The target was the resolvase/invertase-type recombinase catalytic domain-containing protein from Erysipelotrichales.

Target sequence: MKNSLKVWIHCRVSNEHERYLLNYQKKKLLHLVNHSNLRVIGISSEVSKGTNPHSREISTMKTYAKRKEIDAILVYDPTRILVYDDMFAEFKMYCEMNDVVVISLQEIETSFQSFMLSK

Starting binder sequence: NDEEKKEIKKEFKEFADELIKEMPEDDDEEKKEMEKEVEEAADEILEEFFEGKDEKFTDEDLLALAILLSIAAMAIYYRRKRRRKKKKKK

All structures and binding effects described here came from computational prediction, not from experiment.

## Variant 1: positions 11 and 70

The starting binder served as the template, meaning the best design so far. Its first replacements were E to D at position 11 and S to T at position 70. In helix 1, E11 had grazed target F115 and M116; in helix 3, S70 had rested on target I108. This variant was predicted to bind about as strongly as the template, which was retained. D11 formed a salt bridge with target K119 and T70 stayed on I108, but binder M74 lost target I103, possibly offsetting any gain.

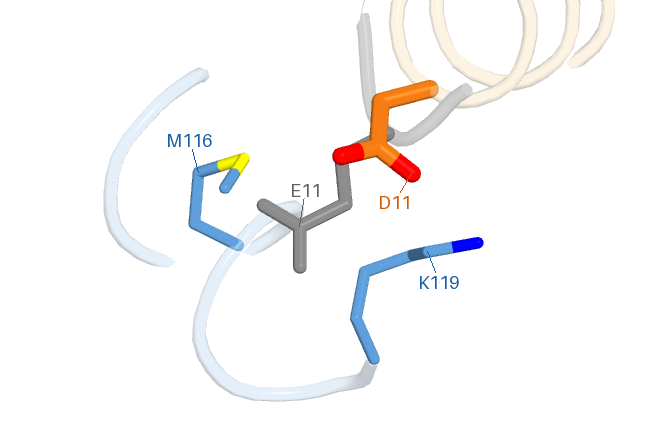
E to D at position 11 beside target M116 and K119, with the old side chain gray, the new one orange and target residues blue. In every panel, a dashed line is a polar contact in that particular model; the text follows the consensus of the predictions, so the two can differ.

## Variant 2: positions 39 and 60

Next came E to K at position 39, in helix 2, and E to D at position 60, in helix 3, where neither glutamate had held a steady target contact. The pair tended to leave predicted binding alone and was dropped. K39 remained out of contact, while D60 hydrogen-bonded to target H31 and met L32 without evident benefit.

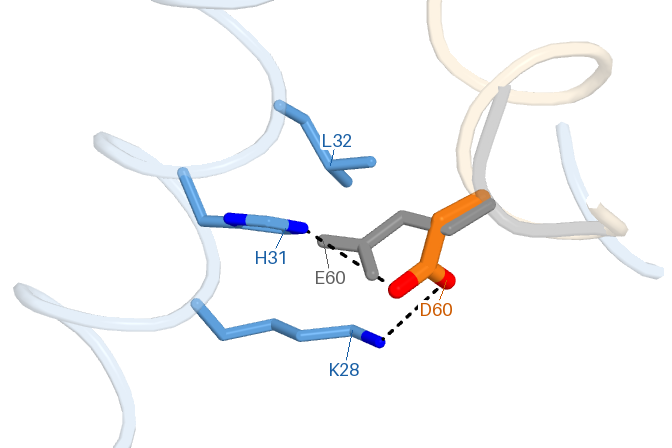
E to D at position 60 near target K28, H31 and L32, with the old binder superimposed on the new pose.

## Variant 3: positions 64 and 70

A to G at position 64 accompanied S to T at position 70. These helix 3 residues had, respectively, brushed target L32 and lain against I108. Predicted binding was on par with that of the template, which stood. G64 and T70 kept those contacts, suggesting that the alanine methyl contributed little. Binder Y78 gained target D99, while binder M74 again lost target I103.

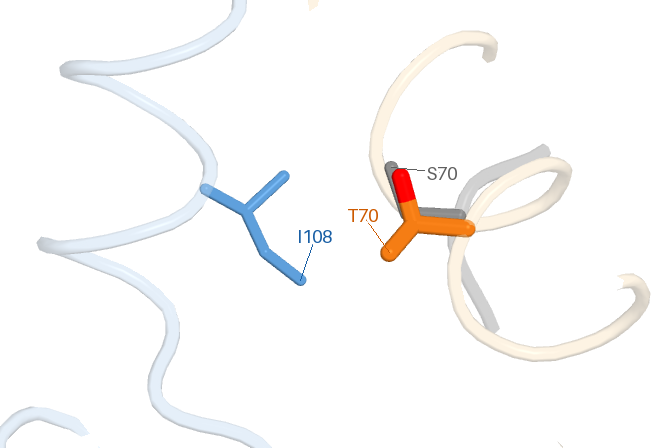
S to T at position 70 beside target I108.

## Variant 4: positions 14 and 64

The replacements were E to R at position 14, which had leaned on target F115, and A to T at position 64, which had skimmed target L32. Against the target, this form was predicted to perform like the template and was not kept. T64 packed more fully on L32, and R14 still met F115, probably through the aliphatic stem that arginine and glutamate share.

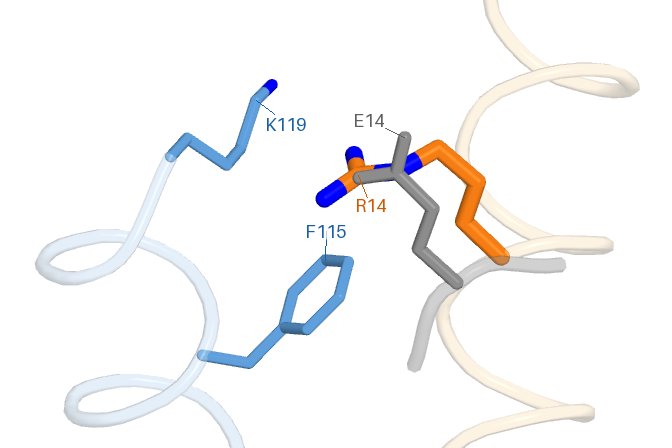
E to R at position 14 beside target F115 and K119.

## Variant 5: positions 7 and 70

E to R at position 7, a helix 1 site without steady target contact, was evaluated with S to T at position 70, beside target I108. The variant was predicted to bind about as strongly as the template, which remained. R7 found no partner and T70 kept I108, although the pose shifted and binder I71 reached target L74. Binder M74 had now lost target I103 in all three T70 variants, hinting that the added methyl disturbed nearby packing.

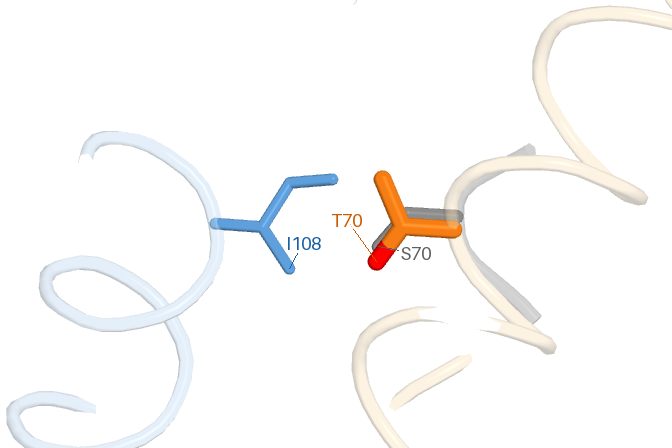
S to T at position 70 next to target I108.

## Variant 6: positions 11 and 75

E to D at position 11 returned alongside A to V at position 75, in helix 3. E11 had only brushed target F115 and M116, and A75 had lacked a steady partner. The pair improved predicted binding, and this variant became the template.

D11 formed a salt bridge with target K119, and the larger, nonpolar V75 reached V101 on a target strand. Binder E44 also gained a hydrogen bond to the target M1 backbone, and binder R79 a salt bridge with target D71. Since D11 had brought no gain in variant 1, the valine may have mattered, but neither replacement was tested alone.

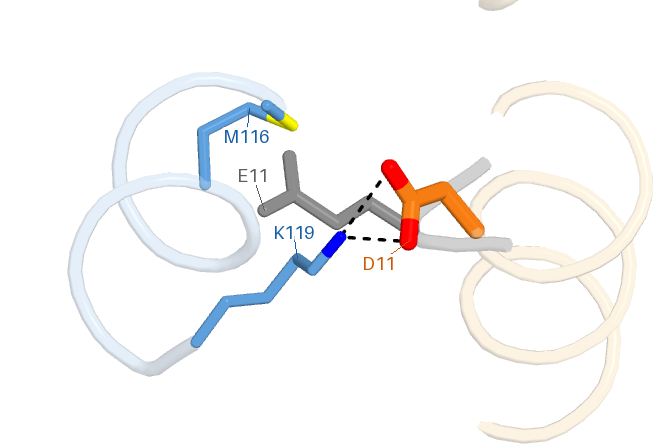
E to D at position 11 with target M116 and K119.

## Variant 7: positions 79 and 87

In helix 3, R to K at position 79 was combined with K to R at position 87. R79 had paired with target D71 and touched D99; K87 had made no steady contact. Predicted binding matched that of the template, so neither was adopted. K79 preserved the salt bridge, suggesting that either cation served, and R87 stayed unengaged. Other contacts rearranged, with binder V75 moving from target V101 to L5.

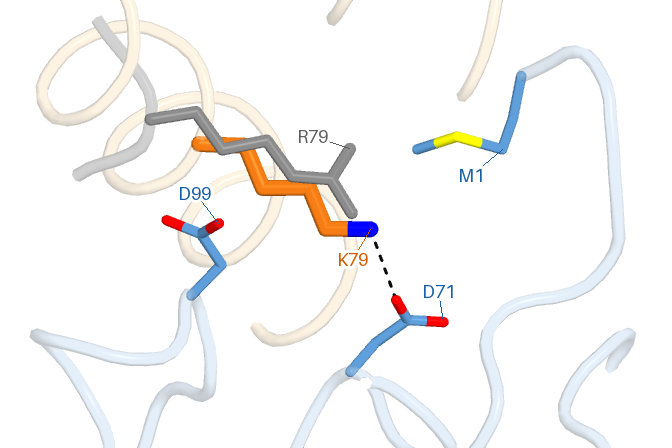
R to K at position 79 near target M1, D71 and D99.

## Variant 8: positions 18 and 68

This variant carried E to M at position 18, in helix 1, and L to E at position 68, in helix 3. E18 had packed against target F115, and L68 against target L38. The new form was predicted to outperform the template and replaced it.

M18 stayed on F115, offering a nonpolar partner for the ring. E68 lay along the target loop of S36, N37 and L38 and hydrogen-bonded to the N37 backbone, which a leucine side chain cannot do. Binder I71 also gained target A72. Either replacement could have contributed.

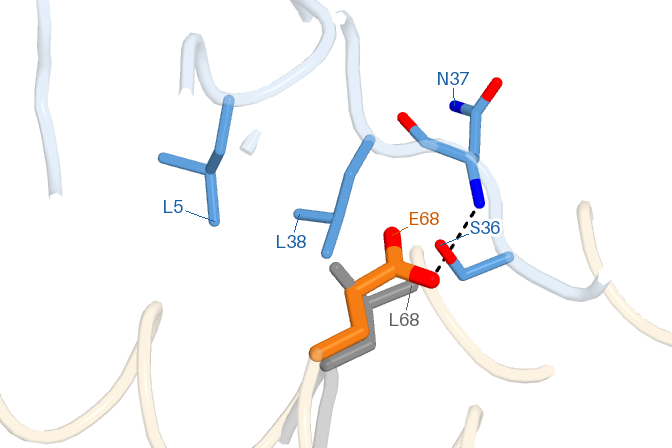
L to E at position 68 among target L5, S36, N37 and L38.

## Variant 9: positions 41 and 79

A to V at position 41, in helix 2, was evaluated with R to K at position 79. In this template, A41 had grazed target M1, and R79 had only skimmed target M1, D71 and D99. The variant was predicted to bind about as strongly as the template and was set aside. V41 made no steady contact, and K79 rested on D99. Binder E44 and I76 both lost target M1, though E44 gained packing on K2, so this chain end seemed to tolerate rearrangement.

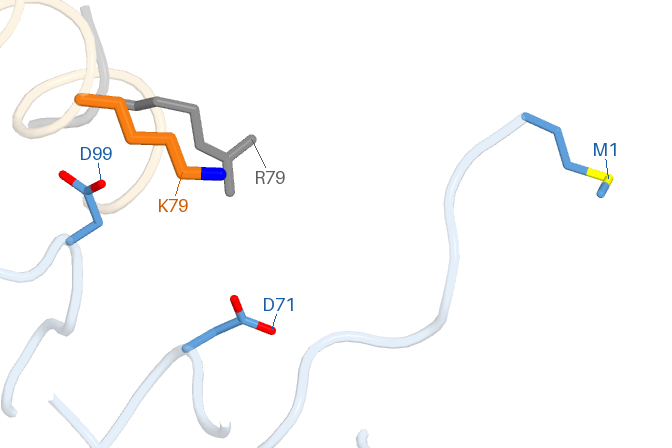
R to K at position 79 with target M1, D71 and D99.

## Variant 10: positions 76 and 82

The next pair, both in helix 3, was I to M at position 76 and R to I at position 82. I76 had touched target M1, and R82 had rested on target D99, close to the like-charged K68. Together they worsened predicted binding and were discarded. M76 had no steady partner, I82 scarcely reached D99, and binder E44 lost its packing on M1. Because similar M1 losses were tolerated in variant 9, removing a long cation beside D99 was the likelier cause.

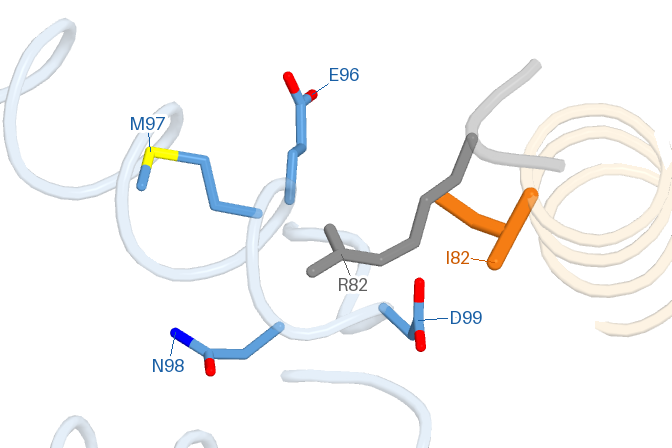
R to I at position 82 near target E96, M97, N98 and D99.

## Variant 11: positions 66 and 78

A to L at position 66 was joined by Y to K at position 78. In helix 3, A66 had sat against target F112, while Y78 had hydrogen-bonded to target E96 and packed on it and V101. Predicted binding was worse than that of the template, which stayed.

K78 formed a salt bridge with E96 but lost V101. L66 still met F112, yet binder F12 lost that ring, and binder D11 no longer packed on target K119. The bulkier leucine may have crowded helix 1, or the lysine may have sacrificed useful nonpolar contact.

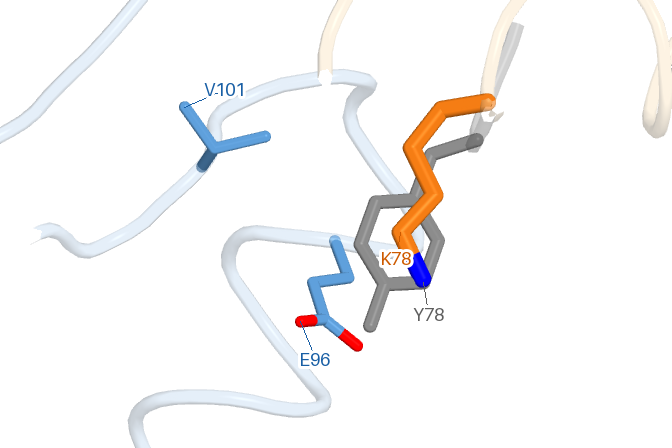
Y to K at position 78 beside target E96 and V101.

## Variant 12: positions 44 and 68

E to R at position 44 accompanied E to L at position 68. E44, in helix 2, had hydrogen-bonded to the backbone of target M1 and K2, and E68 to that of target N37. This form was predicted to perform worse than the template and was dropped. R44 had no steady contact, while L68 touched target S36 and L38 but lost N37. Binder I71 and V75 also lost target A72 and V101, respectively. Both new side chains lacked an acceptor for backbone NH groups, so either might have been responsible.

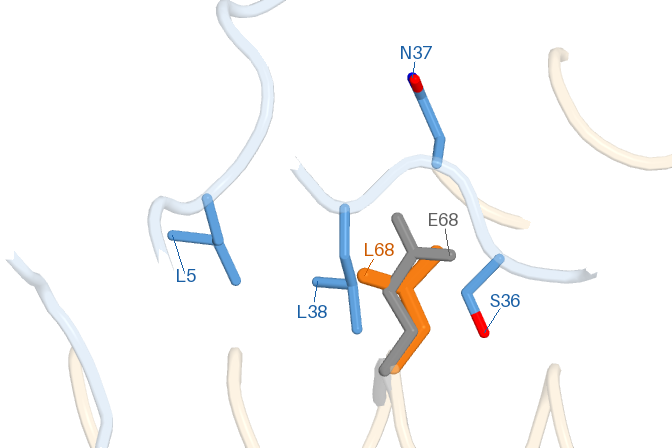
E to L at position 68 among target L5, S36, N37 and L38.

## Variant 13: positions 44 and 62

E to L at position 44, which had bonded to target M1 and K2, was evaluated with L to I at position 62, a helix 3 residue against target F112. The variant was predicted to bind about as strongly as the template, which was kept. I62 preserved the F112 contact, whereas L44 merely brushed M1 and K2. The hydrogen bonds of E44 therefore looked dispensable, suggesting that variant 12 had suffered from losing E68 or from placing arginine near the positive start of the target chain.

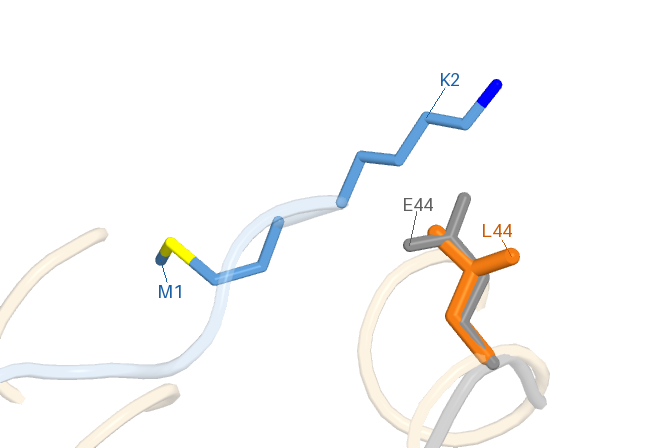
E to L at position 44 beside target M1 and K2.

## Variant 14: positions 41 and 48

Helix 2 received A to V at position 41 and E to D at position 48. A41 had grazed target M1, and E48 had hydrogen-bonded to target N37. The pair tended to leave predicted binding alone and was not carried forward. V41 packed on M1 this time, while the shorter D48 hardly reached N37. These changes were either minor or cancelled each other.

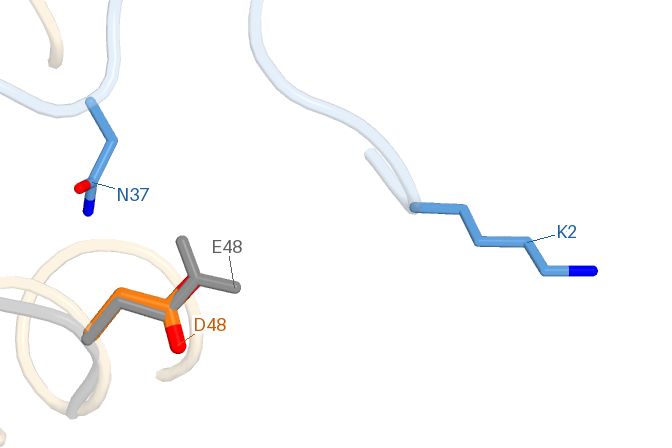
E to D at position 48 near target K2 and N37.

## Variant 15: positions 15 and 68

F to T at position 15 was paired with E to N at position 68. F15, in helix 1, had lain against target F112 and F115, and E68 along the target loop from S36 to L38. Predicted binding was far worse than that of the template, and both were rejected.

T15 made no steady contact, and binder D11, F12 and E14 lost their packing on target K119, F112 and F115, respectively. N68 hydrogen-bonded to S36 but lost N37. Removing the ring probably loosened helix 1, although the loop change may have added to the cost.

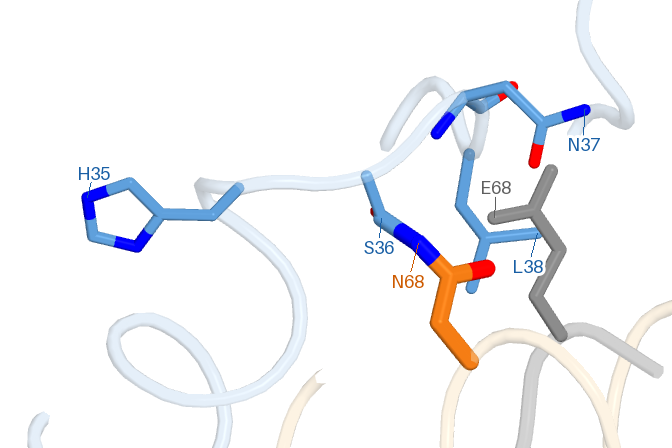
E to N at position 68 beside target H35, S36, N37 and L38.

## Variant 16: positions 15 and 72

The replacements were F to L at position 15, which had spanned target F112 and F115, and A to V at position 72, a helix 3 site that had skimmed target M1 and L5. This form was predicted to perform far worse than the template and was discarded.

V72 packed on L5, and binder E44 lost M1. L15 held only F115, and binder F12 again lost F112. Two large setbacks sharing the removal of F15 suggested that its ring organized an aromatic cluster that even hydrophobic leucine could not sustain.

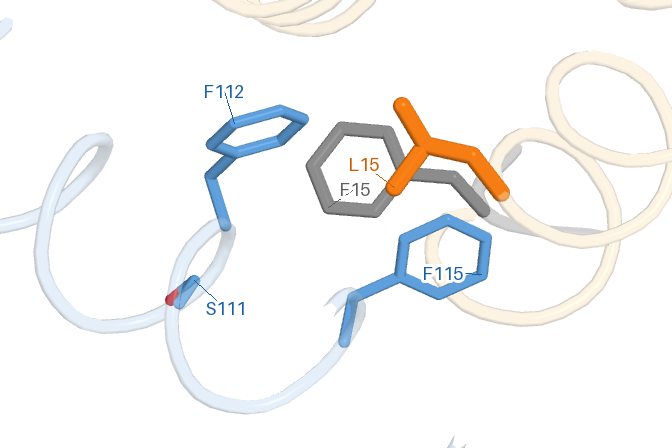
F to L at position 15 near target S111, F112 and F115.

## Variant 17: positions 60 and 78

E to D at position 60 was evaluated with Y to V at position 78. In this template, E60 had hydrogen-bonded to target H31, while Y78 had bonded to target E96 and packed on it and V101. The variant was predicted to bind more strongly than the template and succeeded it.

D60 kept the H31 bond and added packing on H31 and L32. V78 gave up the hydrogen bond but touched target E96, D99 and V101, and binder R82 gained target M97. A compact side chain that kept V101, as K78 had not, may have let helix 3 settle closer. D60 had brought no gain in variant 2, but the template and accompanying replacement differed, so credit remained uncertain.

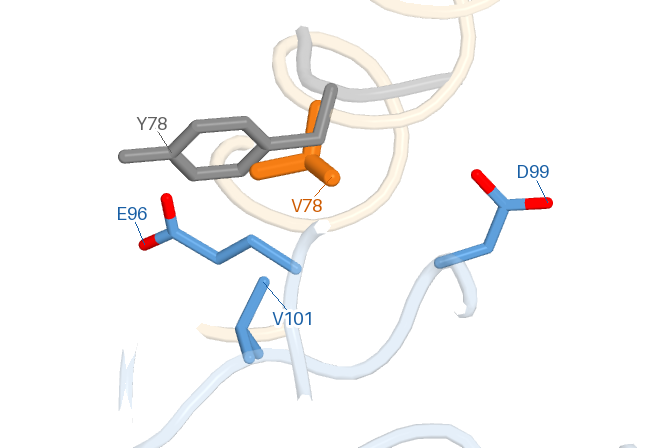
Y to V at position 78 beside target E96, D99 and V101.

## What the predictions favored

Variant 17 was the best design overall, with a confidently modelled interface and far better predicted binding than the start. It carried the new residues D11, M18, D60, E68, V75 and V78.

Final binder sequence: NDEEKKEIKKDFKEFADMLIKEMPEDDDEEKKEMEKEVEEAADEILEEFFEGKDEKFTDDDLLALAIELSIAAMVIYVRRKRRRKKKKKK

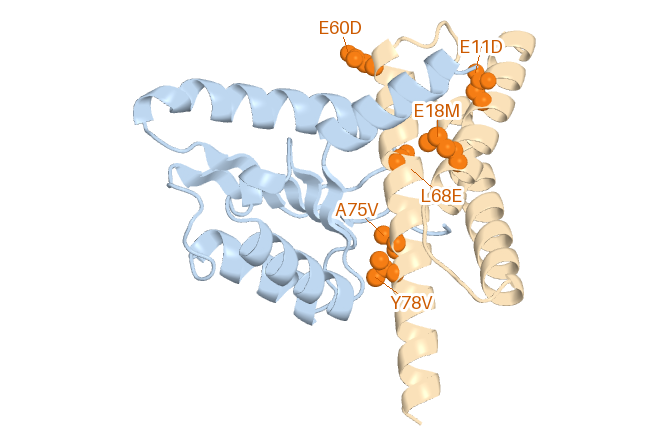
The final complex, with the target pale blue, the binder pale orange and side chains that differ from the start as orange spheres.

The predictions favored an aromatic residue at binder position 15, with F12, M18, L62 and a small A66 surrounding target F112 and F115. Along binder helix 3, nonpolar L63 and I67 covered target L32 and L105, while I71, M74, V75 and V78 covered the strands around target V101 and I103. Several of these were never varied, so their importance rested on modelled contacts alone.

Around this core, the favored design placed binder D11 by target K119, D60 by H31, E68 at the N37 backbone and R82 by D99. Replacements in helix 2 and at sites without target contact brought no evident gain. The predictions argued most strongly against shrinking F15, and more tentatively, because replacements came in pairs, against losing E68 or R82 and against introducing R44, L66, M76 or K78.